# A nanobody against a Desulfonatronum nucleotidyltransferase family protein

The surface this nanobody covers on its target, a nucleotidyltransferase family protein from Desulfonatronum, is a hydrophobic helix face with a neighbouring strand and loops. The structures and outcomes described here are unverified predictions from a structural model, not measurements.

Target sequence: MIEATTIDPATMQRYRETAKRRFDALARQRDERRTKAWEVAHAAGELLRRRFHARMVWVFGSLLQDGLFHDHSDVDVAALGLRQEDILKAVAAVTSLDSDISVDLVIFEDAPKSLRQIIQAEGRPV

Starting nanobody: QVQLVESGGGLVQAGGSLRLSCAASGSILSNRPVGWYRQAPGKQRELVAAILPFDVTYYADSVKGRFTLSRDNAKNTVYLQMNSLKPEDTAVYYCNVLGGTDYWGQGTQVTVSS

Numbering is sequential along each chain, without an antibody scheme. At the outset, the binder's framework Leu47 rests on target Leu88 and Ala92. CDR2 spans the target from Ile87 and Val91 across Ile107 to Asp110 and Pro112, while CDR3 reaches target Ser102. Every mutation is made in the binder, on the best design so far, which I call the template.

## CDR2 and the CDR3 loop

The first mutant combines Leu52→Trp, Phe54→Val and Asp102→Ser. The predicted consequence is greatly weakened binding. In the template, Leu52 sits on target Val91, Phe54 lies against target Pro112, and Asp102 only grazes target Ser99. The mutant cannot be placed reliably on the target. Crowding at 52 or lost surface at 54 could be responsible, but the changes cannot be separated.

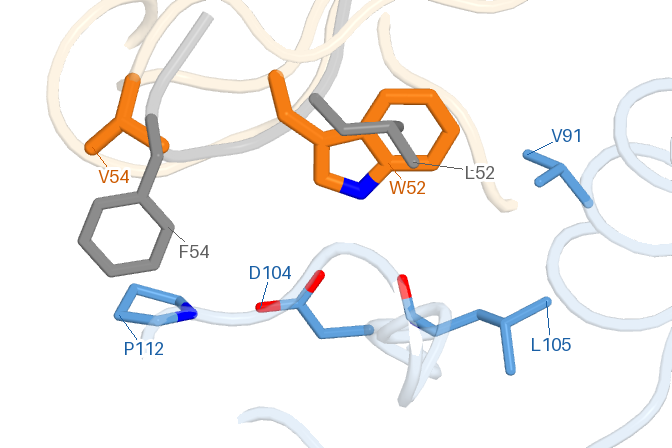
Leu52→Trp and Phe54→Val on the template's pose near target Val91 and Pro112, with old side chains gray, new ones orange and target residues blue. Each close-up shows one of several predicted models, with close polar atoms joined by dashes; the text follows the consensus of the predictions, so the two can differ.

In this model, Pro33→Tyr, Phe54→Ile and Gly99→Phe appear to leave the binder far worse at binding the target. No convincing complex emerges. Previously, Pro33 brushed target Asp104, Phe54 covered target Pro112, and the Gly99 backbone hydrogen-bonded to target Ser102. Losing the aromatic ring at 54 is again a suspect, though only one of several.

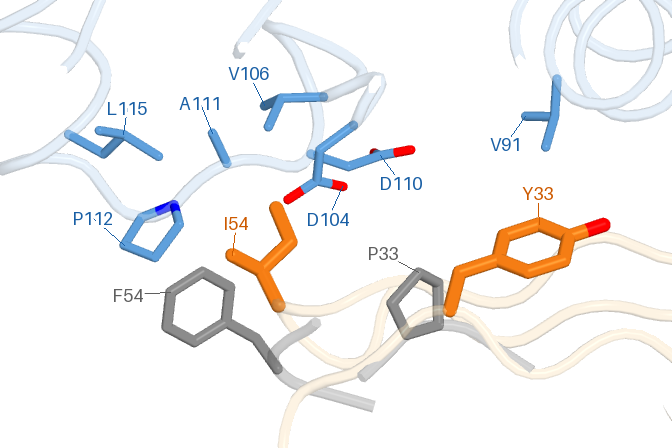
Pro33→Tyr and Phe54→Ile on the template's pose, with target Val91, Asp104 and Pro112.

According to the structural model, Thr101→Arg increases binding to the target. The threonine makes no stable contact, and the arginine only just reaches target Ser102. So light a touch hardly explains the gain, although a positive charge may suit this aspartate-rich part of the target. This mutant becomes the template.

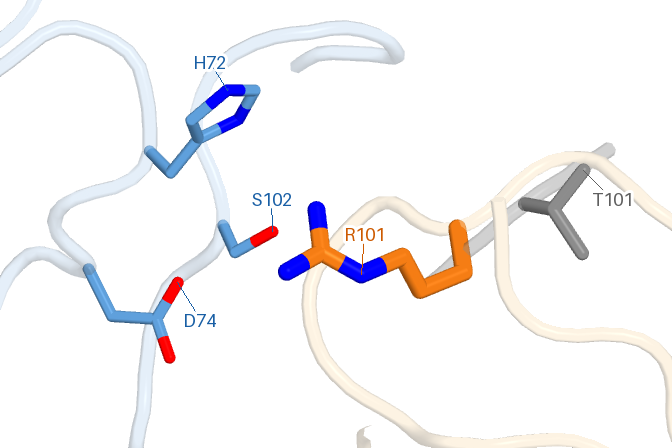
Thr101→Arg near target His72, Asp74 and Ser102.

If Ala50→Val, Leu52→Ile and Tyr58→Phe are engineered into this binder, the target is expected to find it a much looser partner. In the template, Ala50 skims target Leu88, Leu52 meets target Val91, and Tyr58 lies on target Ile87 and Ile107 while hydrogen-bonding to Asp110. The mutant has no dependable binding mode. Phenylalanine lacks the hydroxyl for that bond, and the two β-branched residues may also fit poorly.

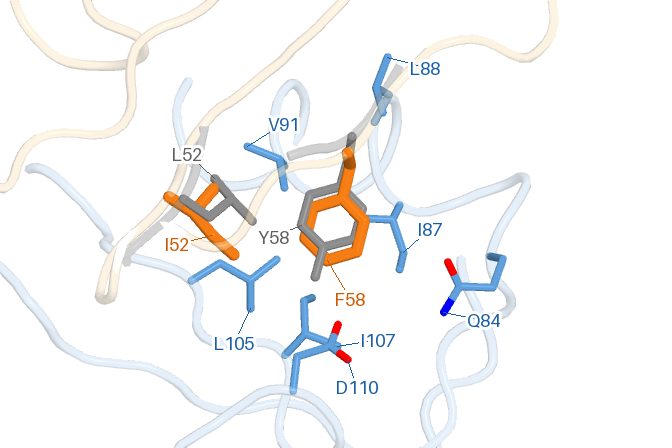
Tyr58→Phe and Leu52→Ile among target Ile87, Val91, Ile107 and Asp110.

## Around the target's aspartates

The computed consequence of Val56→Ser is strengthened binding. Valine merely leans on target Asp110, whereas serine keeps that contact and adds a hydrogen bond. A hydroxyl is a more natural neighbour for a carboxylate than a methyl group is, which probably accounts for the gain. Binder Phe54 also picks up target Ala111, and binder Leu98 picks up target Val91. Ser56 is carried forward.

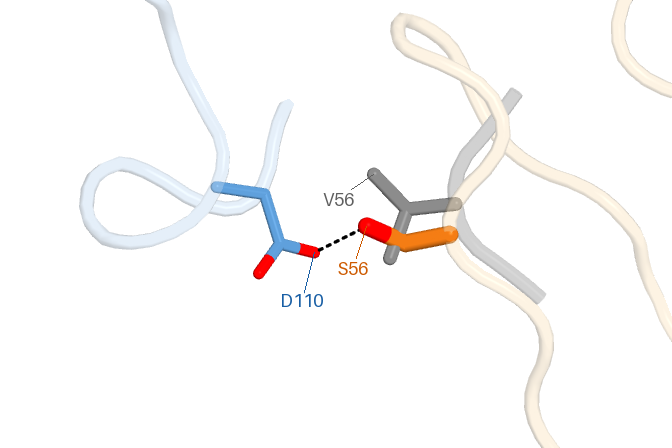
Val56→Ser beside target Asp110.

Pro33→Tyr with Asp102→Asn appears, in the model, to make the binder worse at binding. Tyr33 trades the proline's faint contact with target Asp104 for packing on Val91, and Asn102 grazes target Ser99, where the aspartate had no lasting contact. However, binder Ser56 stops packing against target Asp110, and binder Tyr58 comes off target Ile107. The new contact seems to cost CDR2 some of its fit, and the template is unchanged.

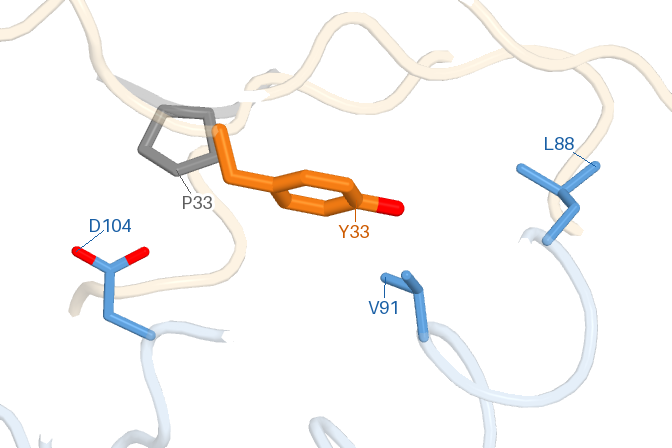
Pro33→Tyr near target Leu88, Val91 and Asp104.

The structural model indicates that Pro53→Arg with Gly99→Ser increases binding. Proline at 53 rests on target Val106, but arginine forms salt bridges with target Asp76 and Asp104, neighbouring carboxylates well suited to a guanidinium group. Ser99 gives up the glycine's backbone hydrogen bond to target Ser102 and only brushes that residue and Thr95. The salt bridges are the likelier source of the gain, though neither mutation is tested alone. Both enter the template.

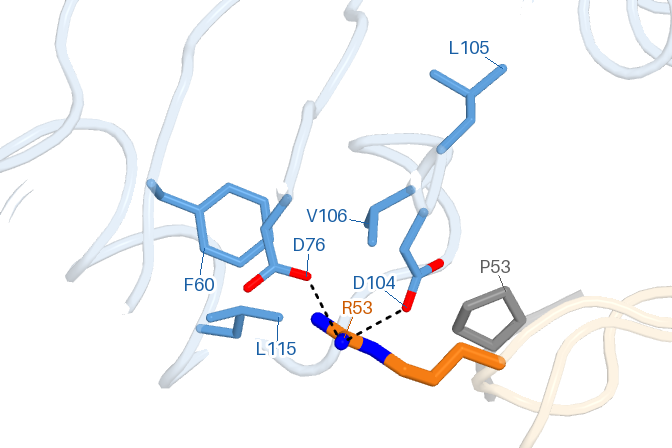
Pro53→Arg with target Asp76, Asp104 and Val106.

## CDR3 at target His72 and Ser102

With Pro33→Tyr, Ser99→Asp and Asp102→Asn built in, the target is predicted to find the binder a tighter partner. Tyr33 again reaches target Val91. Asp99 leaves the serine's glancing contacts to pack against and hydrogen-bond with target His72, while Asn102 lightly touches target Thr95 and the loop around Ser99. Binder Leu47 gains target Val91, and binder Leu98 gains target Asp74 and Ser102.

The same mutations at 33 and 102 were unfavourable together earlier, so their effect apparently depends on context, which now includes Arg53 and a different residue at 99. All three are carried forward.

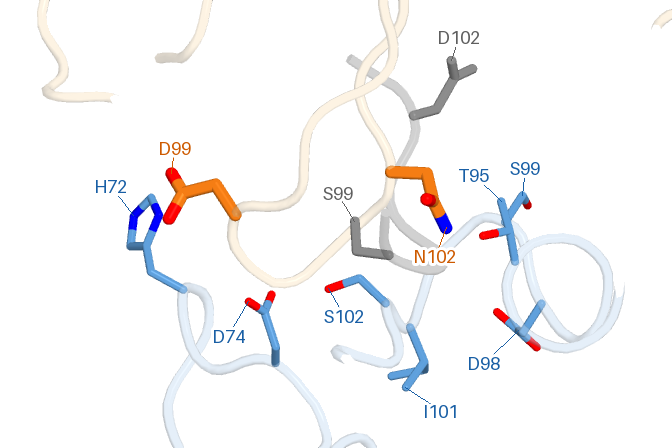
Ser99→Asp and Asp102→Asn, with the old binder overlaid on the new pose, near target His72, Thr95 and Ser102.

For Tyr59→Phe with Gly100→Arg, the modelled consequence is weakened binding. Either ring at 59 scarcely reaches target Leu88. Gly100, however, is closely engaged, its backbone hydrogen-bonding to target Arg33, His72, Asp74 and Ser102. Arginine packs on His72 and keeps bonds only to Asp74 and Ser102. Binder Asp99 also loses target His72, and binder Leu98 loses target Asp74. I infer that a side chain at 100 keeps the loop from seating fully.

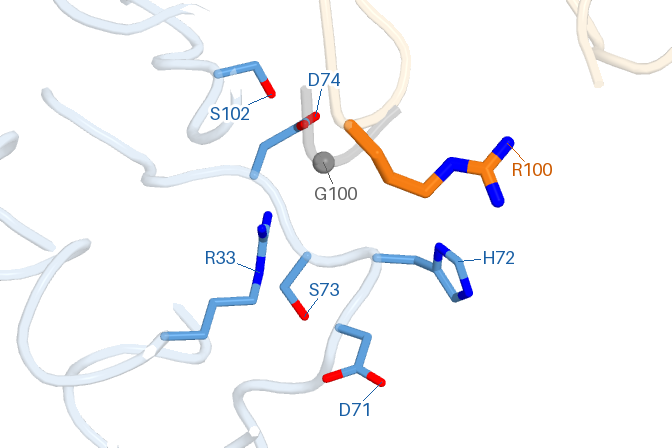
Gly100→Arg among target Arg33, His72, Asp74 and Ser102.

In this model, Asp99→Ser seems to leave the binder no better or worse at binding. Serine packs less against target His72 but still hydrogen-bonds to it. The negative charge therefore looks dispensable, and the aspartate is unlikely to explain the earlier gain by itself. The template keeps Asp99.

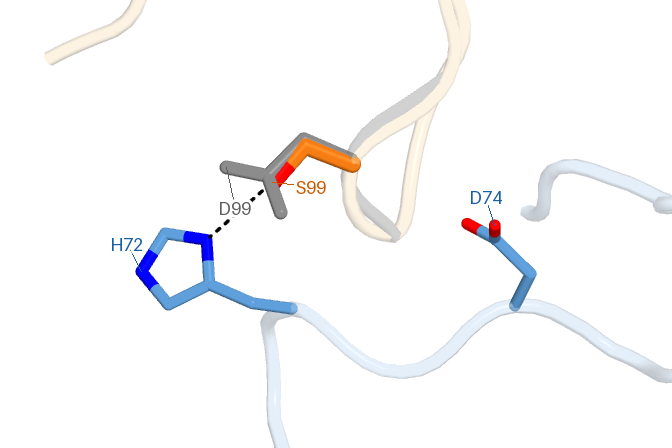
Asp99→Ser beside target His72 and Asp74.

## The hydrophobic patch and the CDR3 backbone

According to the model, Leu52→Met leaves binding essentially unaffected. In this template the leucine lies on target Ile107, and methionine settles on target Val91 instead. One hydrophobic contact replaces another, suggesting that a flexible side chain of similar size serves equally well. Leu52 stays.

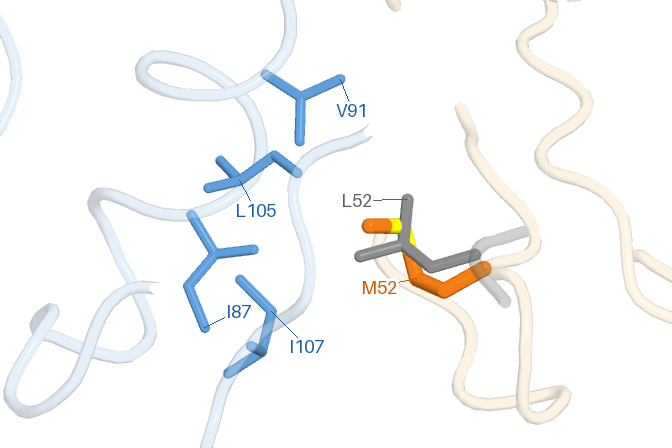
Leu52→Met near target Val91 and Ile107.

If Arg53→Val, Phe54→Ser and Asp99→Gly are introduced, the target is expected to find the binder a far looser partner. The model no longer settles on a complex. The mutations remove the side chains that form the salt bridges to target Asp76 and Asp104, cover target Val106, Ala111, Pro112 and Leu115, and hydrogen-bond to target His72. Giving up both charge pairing and hydrophobic burial is plausibly too much.

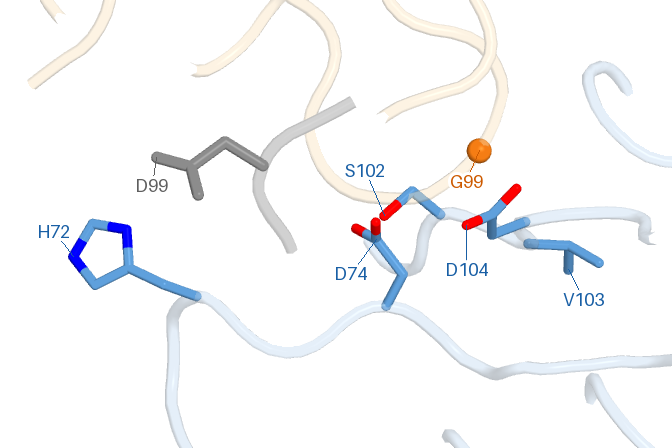
Asp99→Gly on the template's pose, near target His72, Asp74 and Ser102.

The predicted consequence of Leu52→Val with Gly100→Arg is severely weakened binding. The shorter valine only skims target Val91, Ile107 and Asp110, where leucine packed on Ile107. Arg100 rests on target His72 with none of the glycine's backbone hydrogen bonds. Binder Leu98 loses target Asp74 and Ser102, and binder Asp99 loses its bond to target His72. Binder Phe54 gains target Asp110, but that seems poor compensation for loosening both loops.

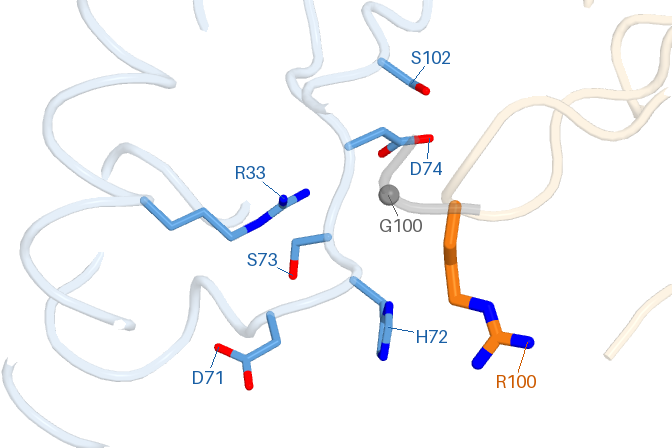
Gly100→Arg with target Arg33, His72, Asp74 and Ser102.

As modelled, Phe54→Asn, Tyr59→Ser and Gly100→Asp leave the binder much worse at binding. It adopts a different pose, in which neither Asn54 nor Ser59 holds on to the target. Asp100 ends up against target Pro112, away from the glycine's hydrogen-bonding partners. Asparagine is a poor match for the hydrophobic patch that Phe54 covered, and a carboxylate at 100 would probably be unwelcome beside target Asp74.

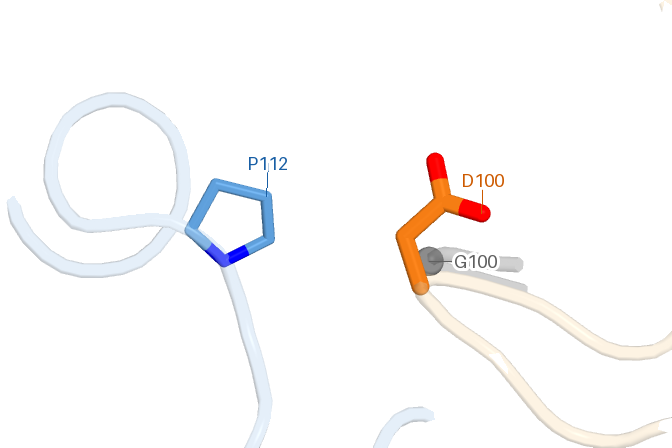
Gly100→Asp near target Pro112, with the old binder overlaid on the new pose.

The structural model predicts that Leu52→Trp, Arg53→Met and Asn102→Gln sharply decrease binding. No trustworthy pose is found. Methionine cannot reproduce the salt bridges to target Asp76 and Asp104, and tryptophan may be too bulky for the leucine's place on target Ile107. Asn102 had only light contacts, making it a less obvious cause.

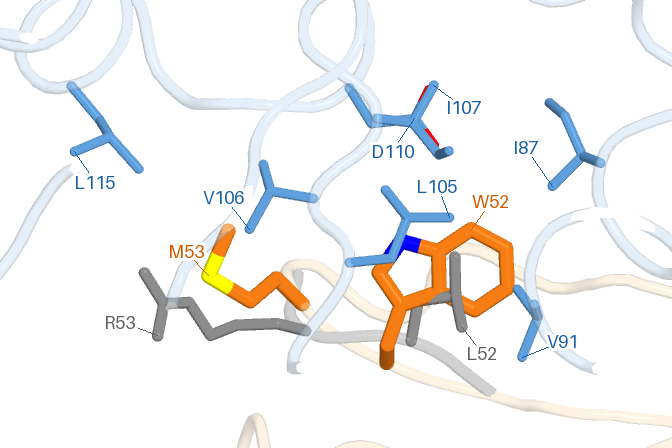
Leu52→Trp and Arg53→Met on the template's pose, with target Val91, Val106 and Ile107.

Should Gly100→Ala be engineered into the binder, the model expects the target to find it a looser partner. Alanine touches target Ser99 and loses all the glycine's backbone hydrogen bonds. Binder Asp99 gains a bond to target Ser102, but binder Leu47 leaves target Val91, and binder Leu98 leaves target Asp74 and Ser102. This mutant isolates position 100: even a methyl group is disruptive, presumably because the loop needs glycine's small size or backbone freedom.

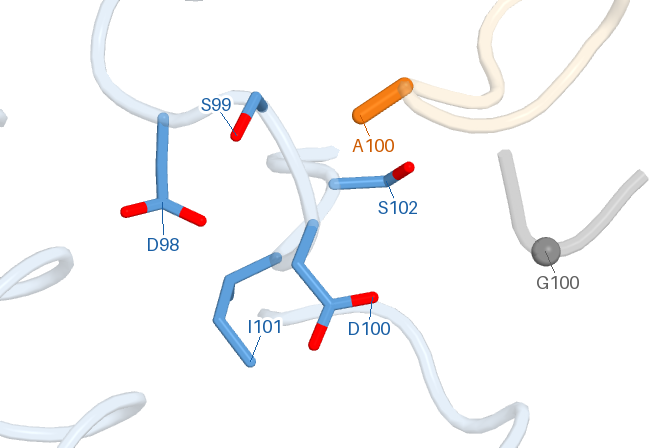
Gly100→Ala near target Ser99 and Ser102, with the old binder overlaid on the new pose.

The computed consequence of Asp99→Arg is preserved binding. Arginine still packs on target His72, though without the aspartate's hydrogen bond. Since serine is tolerated too, neither charge nor that bond seems essential here. Asp99 remains.

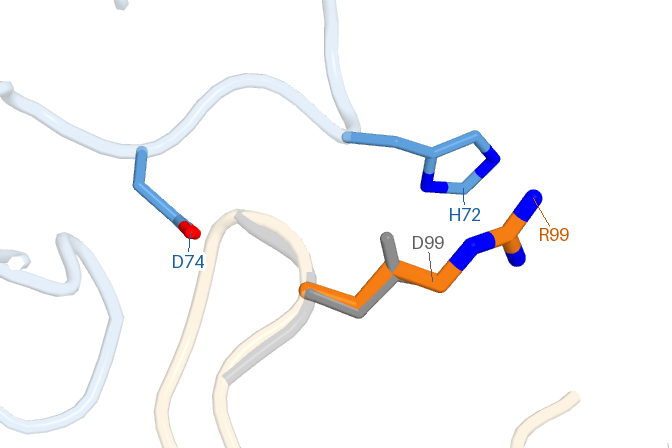
Asp99→Arg beside target His72 and Asp74.

## The interface as a whole

The best design carries Pro33→Tyr, Pro53→Arg, Val56→Ser, Gly99→Asp, Thr101→Arg and Asp102→Asn. It is predicted to bind far better than the starting nanobody, with a confidently modelled interface.

Final nanobody: QVQLVESGGGLVQAGGSLRLSCAASGSILSNRYVGWYRQAPGKQRELVAAILRFDSTYYADSVKGRFTLSRDNAKNTVYLQMNSLKPEDTAVYYCNVLDGRNYWGQGTQVTVSS

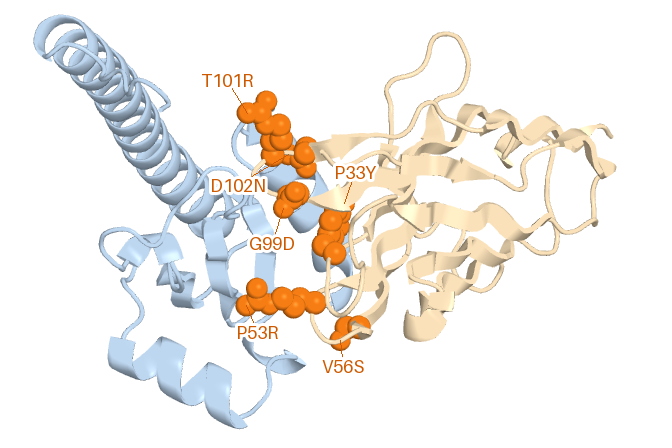
The final complex, with the target pale blue, the binder pale orange and side chains that differ from the start as orange spheres.

The predictions favor hydrophobic cover for the target's helix face and adjoining patch. Binder Tyr33, Leu47 and Tyr58 share target Ile87, Leu88, Val91 and Ala92, while Phe54 covers target Val106, Ala111, Pro112 and Leu115. Binder position 52 accepts leucine or methionine.

For the target's carboxylates, they favor positive charges and hydroxyls: Arg53 for target Asp76 and Asp104, and Ser56 and Tyr58 for target Asp110. In the final model, Arg101 forms a salt bridge with target Asp100, despite lying close to the like charge of target Arg33.

In CDR3, they favor glycine at 100, whose backbone binds target Arg33, His72, Asp74 and Ser102, with Leu98 packed alongside. Binder position 99 is permissive, taking aspartate, serine or arginine.

The clearest thing to avoid is a side chain at binder position 100. Replacing Arg53, Phe54 or Tyr58, or putting tryptophan or a β-branched residue at 52, also looks unfavourable in the predictions, though that evidence comes only from combined mutations.